Changing a minibinder against Regulator of nucleoside diphosphate kinase

The target is Regulator of nucleoside diphosphate kinase, from Algoriphagus.

Target sequence: MKLQLKESDYLIIRSLITNSKTQIPLNEKLKLEEEIQKSRIIKDRNFPPDVVCLGCRVEILDLNSMIKNTLIIVLPEEARIKEQKVSLFAPLAIALLGEKEGQIIQWKVQRGTLRLKIIKVEQAVD

Starting minibinder: QYLNIFQMQASASQLDRIAARWRRAGGRPSEEERRRMFREAFGPGIDDEEDFRDFIEFMRERARQ

Here is the predicted structure of the unmutated complex.
Amino acid sequence: MKLQLKESDYLIIRSLITNSKTQIPLNEKLKLEEEIQKSRIIKDRNFPPDVVCLGCRVEILDLNSMIKNTLIIVLPEEARIKEQKVSLFAPLAIALLGEKEGQIIQWKVQRGTLRLKIIKVEQAVD
Amino acid sequence: QYLNIFQMQASASQLDRIAARWRRAGGRPSEEERRRMFREAFGPGIDDEEDFRDFIEFMRERARQ
């Protein structure tokens, strides 16, 4: 299944990746380039309401512990650790981008892999 | 093992590389080194002092493992 990428997000990501002043680790840049290459780009007005995009509030459930976490995917300069505002360039945000409610992603931690289920996607108004 | 707020912002491999640097400093990197590690992990826009203190404790534990 192809990941769905909102057109406005695609344009922002491409702009940031091509800007020489953008500080993004090479591994994350390559992952992001791979993800956009695999994605179907969808015009903003047609974008499904249950797919993760920039500005989304995302609720994830760790299936190992049953603990819920909430994050908001934001631009890098807006990231705030205590507010769980996660940069679009952060590895977790890259892994969630374009994924749908109900999907389970694998997330590597120091001693294993977590299974994180996307249980709620709340897209920003406008 | 649980998803920590720092793991939401950085990957396991990024944090493991920092932990290795932490160990090479004898488990006591200077404040300048700790601040550089923090900026490298989370970017220059994140500079909250409470987050930094929490990061120090998180890295102490990770470097022991």

All structures and binding effects described here are predicted by computation, and none is measured in a laboratory.

The first trial makes the binder change p.Ser11Met, which is expected to reduce affinity sharply. Ser11 sits in a loop just after the binder's first helix, resting against the target's Pro91. With methionine there, the binder has no reliable modelled position on the target. The longer side chain may not fit where a small serine does. The starting design remains the current lead.

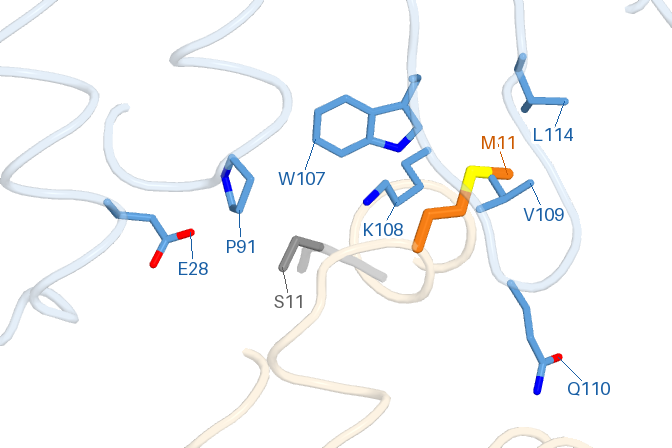
Binder p.Ser11Met laid onto the earlier pose near target Pro91, Trp107 and Val109, with the old side chain in gray, the new one in orange and target residues in blue. The close-ups each come from a single predicted structure, whose polar contacts are dashed; some don't hold up in repeat predictions, and the text doesn't count them.

Next comes p.Ile46Val, and the variant is predicted to bind worse. From a binder loop, Ile46 lies against the target's Ala79 and Ile81. Valine keeps the branched shape but is a carbon shorter, so it may fill this hydrophobic spot less well, though the pose is too uncertain to tell. Ile46 stays.

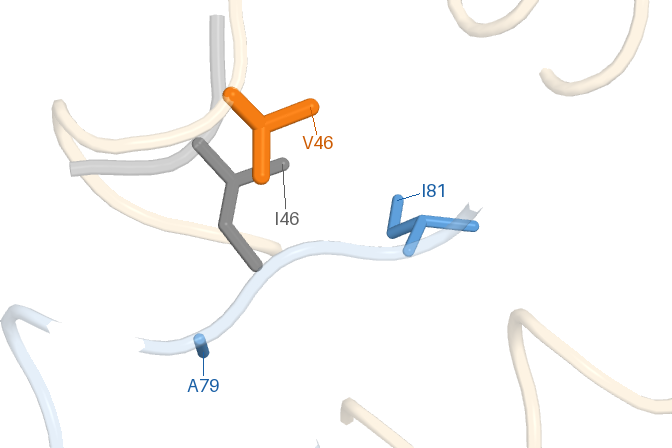
Binder p.Ile46Val beside target Ala79 and Ile81.

Trial 3 pairs p.Gln9Phe with p.Arg62Tyr, and predicted affinity is higher. In the first helix, Gln9 touches the target's Ile81 and Val86 and hydrogen-bonds to the backbone of Lys85. Phe9 gives up that bond but spreads its ring across target Arg80, Ile81, Gln84, Lys85 and Val86. In the fourth helix, Tyr62 does what the arginine did, leaning on target Gln110 and hydrogen-bonding to it through the backbone. Elsewhere, binder Gln65 gains contact with target Arg111, while binder Met8 and Phe38 lose some packing. The broader cover from Phe9 is a plausible cause, but the two changes cannot be separated. Both enter the current lead.

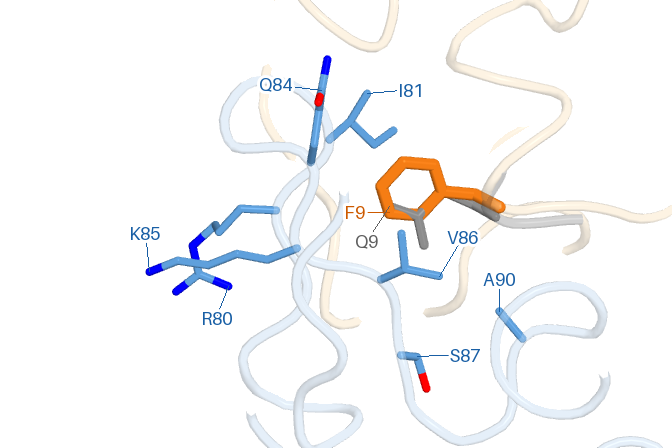
Binder p.Gln9Phe among target Arg80, Ile81, Gln84, Lys85 and Val86.

With p.Phe9Glu and p.Asp54Asn together, the design is predicted to bind much worse, and no dependable pose emerges. Glutamate puts a charge where the ring covered the target's hydrophobic Ile81 and Val86. Asparagine, in the fourth helix, removes the charge that lets Asp54 form a salt bridge with target Lys82. Either could be costly, and neither is kept.

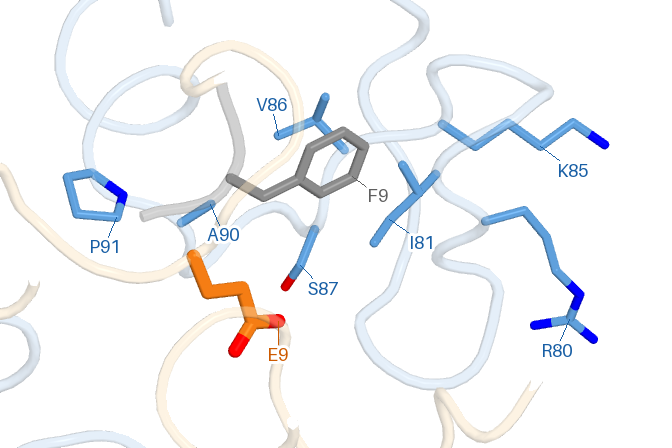
Binder p.Phe9Glu laid onto the earlier pose, near target Ile81, Lys85 and Val86.

The combination of p.Ile46Leu and p.Asp51Phe is expected to reduce affinity greatly. Leu46 still meets the target's Ile81 but no longer Ala79. Phe51, in the fourth helix, also retains Ile81, yet loses the packing and salt bridge that aspartate makes with target Lys82. Binder Phe6 and Phe9 shed contacts too, and new ones from Gln1 and Leu3 apparently do not compensate. The blame cannot be divided between the changes, and both are dropped.

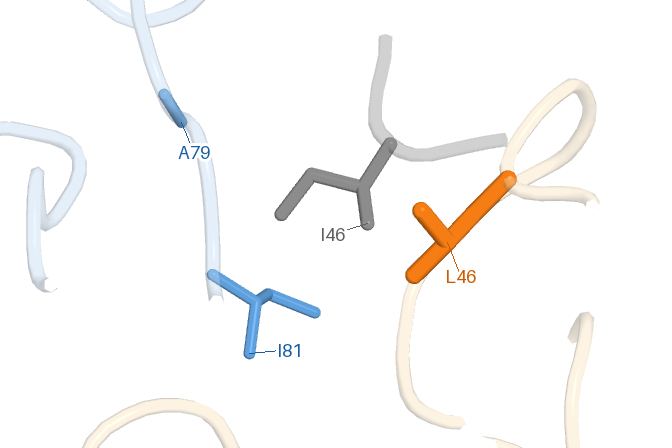
Binder p.Ile46Leu next to target Ala79 and Ile81.

Trial 6 combines p.Ser11Met with p.Phe42Ile, and predicted affinity is far lower. Ser11 normally touches the target's Pro91, and Phe42, in the third helix, touches Ile81. The variant cannot be placed with confidence. Since Met11 has the same effect alone in the starting design, this says little about isoleucine at 42. The current lead is unchanged.

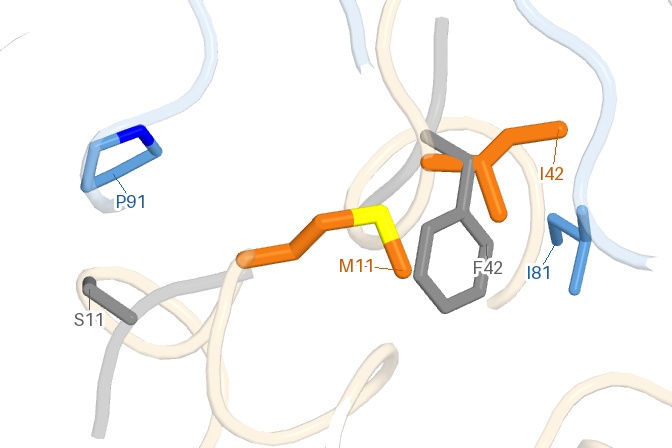
Binder p.Ser11Met and p.Phe42Ile laid onto the earlier pose, with target Pro91 and Ile81.

Enlarging the ring with p.Phe9Trp gives a design predicted to bind worse. Trp9 keeps the target's Arg80, Ile81, Lys85 and Val86, and reaches Ala79 while losing Gln84. Binder Leu3 also picks up target Leu116. The site may accommodate phenylalanine's single ring more comfortably than a bulky double one, so Phe9 stays.

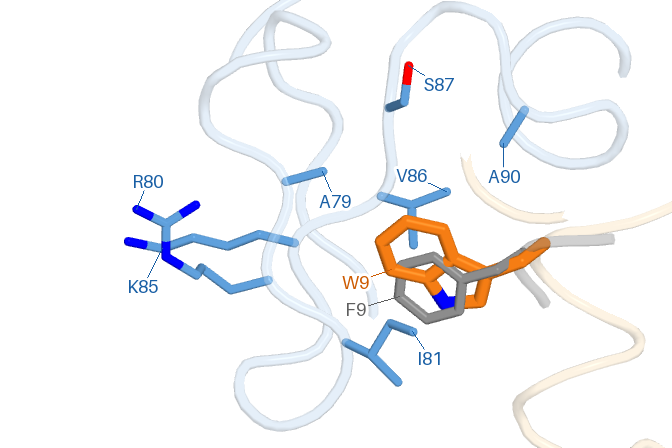
Binder p.Phe9Trp against target Ala79, Arg80, Ile81, Lys85 and Val86.

In trial 8, p.Ser11Pro and p.Tyr62Phe together are expected to reduce affinity severely. There is no trustworthy pose in which to follow their contacts with the target's Pro91 and Gln110. Proline restricts the backbone and could distort the loop at 11. Phenylalanine removes only a hydroxyl, which a backbone hydrogen bond does not require. That makes proline the likelier cause, though it is not tested alone. Both are left behind.

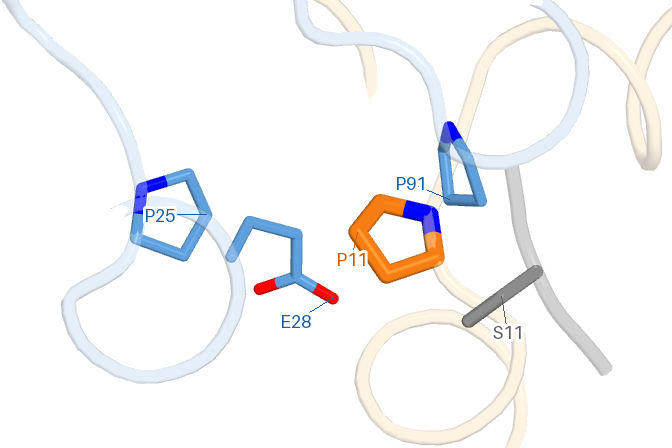
Binder p.Ser11Pro near target Pro25, Glu28 and Pro91.

At the binder's C-terminus, p.Gln65Tyr leaves predicted affinity about the same. Gln65 both touches and hydrogen-bonds to the target's Arg111, whereas Tyr65 only lies against it. A ring beside arginine may be a fair trade for the bond, or this chain end may contribute little. The current lead keeps Gln65.

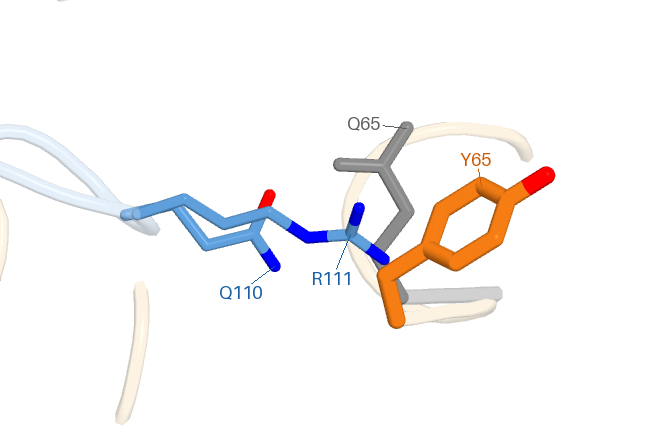
Binder p.Gln65Tyr beside target Gln110 and Arg111.

Trial 10 introduces p.Met8Leu and p.Phe42Leu, a pair expected to enhance affinity. In the first helix, Met8 reaches the target's Asn69, Leu71 and Leu92, while the shorter Leu8 sits against Asn69 and Gln84. Leu42 takes over phenylalanine's contact with target Ile81. Binder Leu3 gains target Leu116, and binder Gln65 loses its hydrogen bond to Arg111. These contacts do not clearly explain the gain or assign it to either change. Both leucines are carried into the current lead.

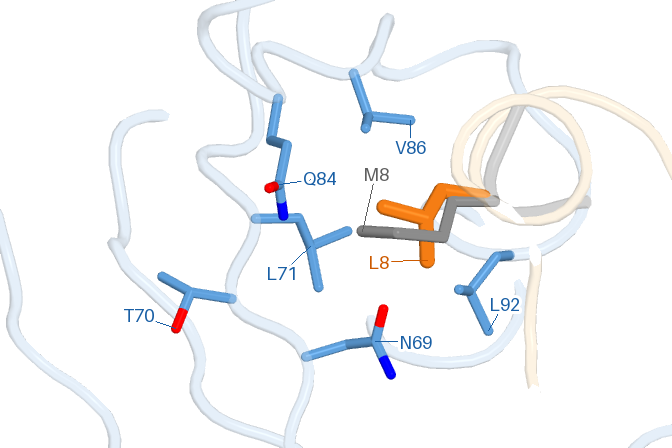
Binder p.Met8Leu among target Asn69, Leu71, Gln84 and Leu92.

After p.Leu42Ala, predicted affinity is much lower. Alanine's methyl group only grazes the target's Ile81, which leucine packs against, and binder Leu8 loses target Gln84. Position 42 seems to need enough hydrophobic bulk to reach Ile81, so Leu42 is retained.

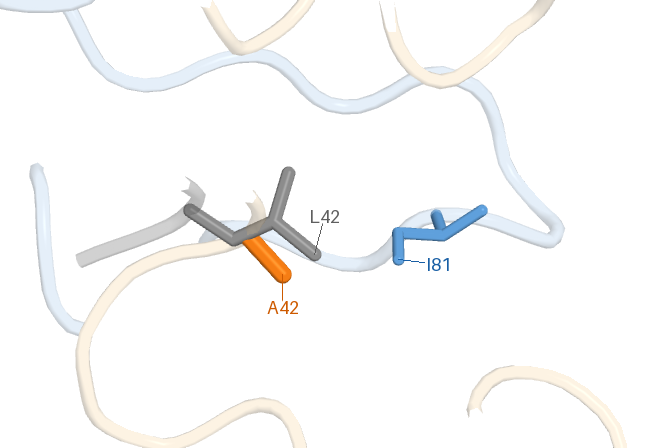
Binder p.Leu42Ala facing target Ile81.

The change p.Phe6Leu is also predicted to bind far worse. Both side chains touch the target's Ile81 from the first helix, and the visible loss is elsewhere, between binder Leu3 and target Leu116. That hardly accounts for so large an effect. Perhaps the ring fills space more fully or helps hold the helix in place. Phe6 stays.

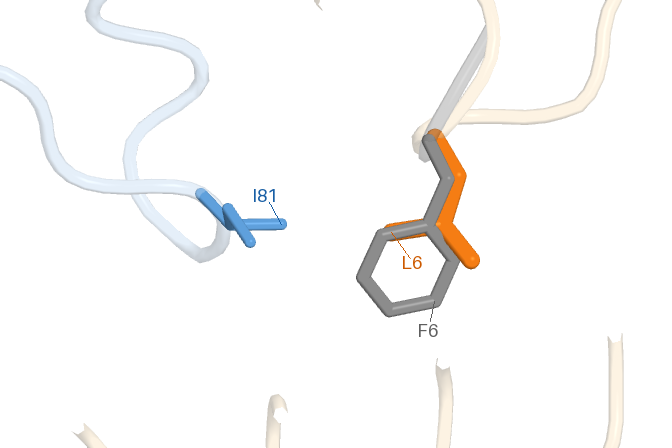
Binder p.Phe6Leu beside target Ile81.

In the second helix, p.Asp16Gln is expected to reduce affinity substantially. Neither residue does more than brush the target's Gln110. However, binder Leu8 loses target Asn69 and Gln84, and the salt bridge from binder Asp54 to target Lys82 disappears. The effect looks indirect, possibly a shift in how the binder sits. The change is discarded.

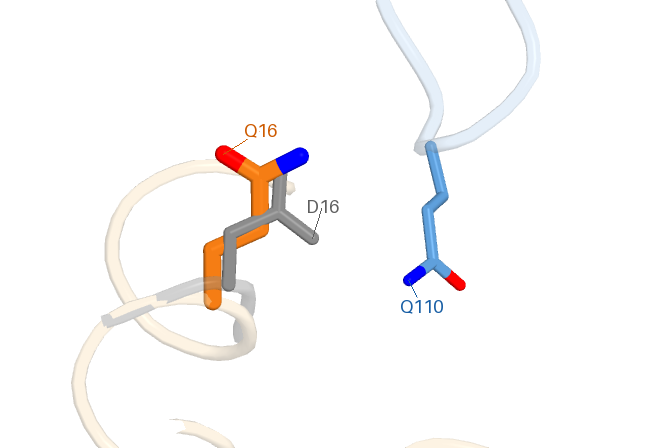
Binder p.Asp16Gln near target Gln110.

Trial 14 joins p.Ile5Val and p.Glu50Ile, and the result is predicted to bind much worse, with no credible pose. Ile5, in the first helix, packs against the target's Ile81 and Gln84, which valine has less bulk to cover. Glu50, in the fourth helix, only skims target Lys82, but isoleucine removes a negative charge near that lysine. Either may matter, and the current lead takes neither.

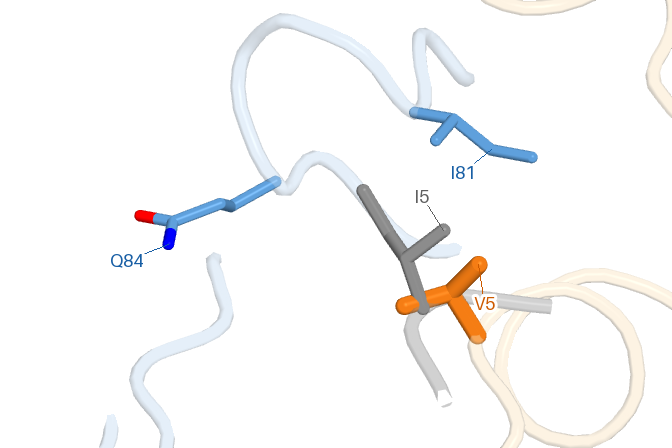
Binder p.Ile5Val next to target Ile81 and Gln84.

Predicted affinity is essentially unchanged by p.Leu8Met with p.Asp16Asn. Met8 trades the target's Asn69 and Gln84 for Leu71 and Leu92, Asn16 remains at the fringe of target Gln110, and binder Leu3 loses target Leu116. Unless the effects cancel, position 8 accepts either residue, and position 16 needs aspartate's short length more than its charge. The current lead keeps Leu8 and Asp16.

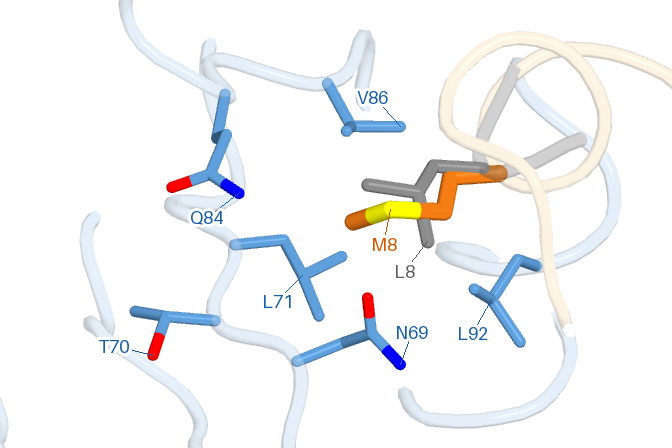
Binder p.Leu8Met among target Asn69, Leu71, Gln84 and Leu92.

The loop change p.Gly45His is expected to enhance affinity. Gly45 has no side chain and no steady contact with the target, whereas His45 settles against target Pro76 and Glu77. Binder Arg39 also gains a hydrogen bond to target Gln23. A polar ring plausibly suits this surface, since it can lie against proline while tolerating the neighbouring acid. His45 joins the current lead.

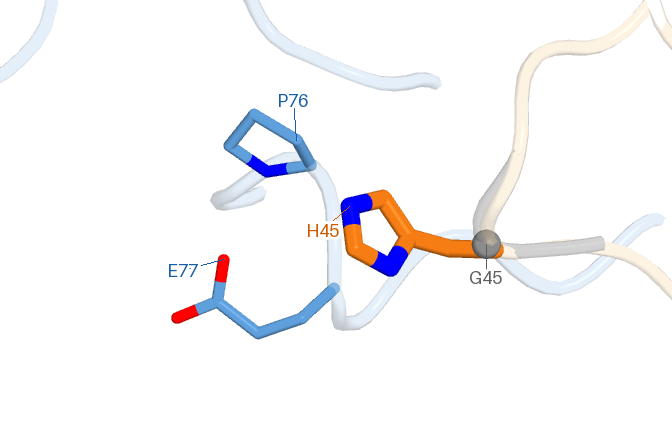
Binder p.Gly45His against target Pro76 and Glu77.

With p.Gln1Trp and p.Leu8Ile, predicted affinity is far lower. At the N-terminus, Trp1 adds the target's Val109 and Leu114 to glutamine's contact with Arg111. Ile8 exchanges target Asn69 and Gln84 for Val86 and Leu92, and binder Gln7 gains a backbone hydrogen bond to target Trp107. Meanwhile, binder Leu3, Ile5 and Phe9 lose target Leu116, Gln84 and Lys85, respectively. The new contacts may come at the price of unseating the first helix, but either change could be responsible. Neither is adopted.

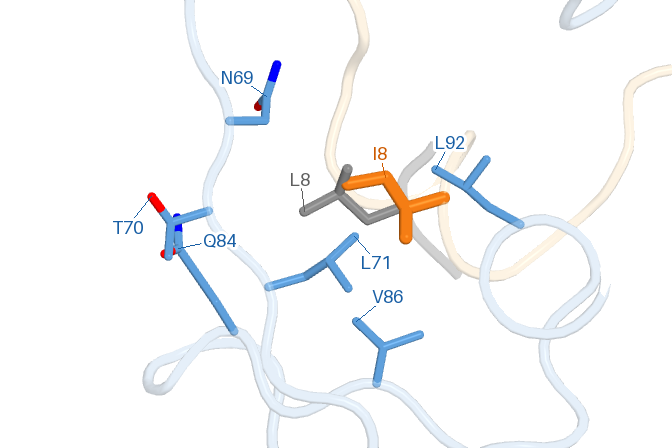
Binder p.Leu8Ile among target Asn69, Gln84, Val86 and Leu92.

The best design overall is the one from trial 16, carrying p.Met8Leu, p.Gln9Phe, p.Phe42Leu, p.Gly45His and p.Arg62Tyr. Its modelled interface is confident, and it is predicted to bind far better than the starting design.

Final minibinder: QYLNIFQLFASASQLDRIAARWRRAGGRPSEEERRRMFREALGPHIDDEEDFRDFIEFMREYARQ

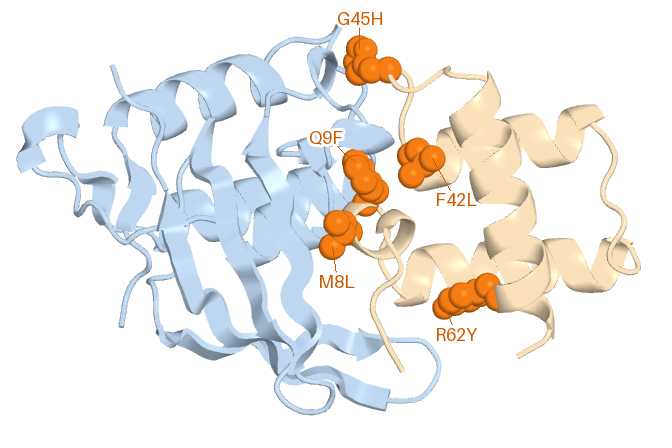
The whole final complex, with the target in pale blue, the binder in pale orange and side chains that differ from the start as orange spheres.

For this target, the predictions favor a closely fitted hydrophobic cluster around its Ile81, supplied by binder Ile5, Phe6, Phe9, Leu42 and Ile46. Phenylalanine is preferred to tryptophan at 9 and to leucine at 6, while 42 and 46 fare poorly when shortened. Beside the cluster, acidic binder residues at 50, 51 and 54 form salt bridges with target Lys82. Keeping them looks prudent, although they are only ever changed alongside other residues.

Around the edges, the predictions favor histidine at binder position 45 against target Pro76 and Glu77, leucine or methionine at 8, a small serine at 11 against target Pro91, and a short polar residue at 16. Binder Tyr62 holds target Gln110, while position 65 accepts glutamine or tyrosine. They argue against methionine at 11, glutamine at 16 and, with less certainty because the changes come in pairs, proline at 11, glutamate at 9, isoleucine at 8 and tryptophan at 1.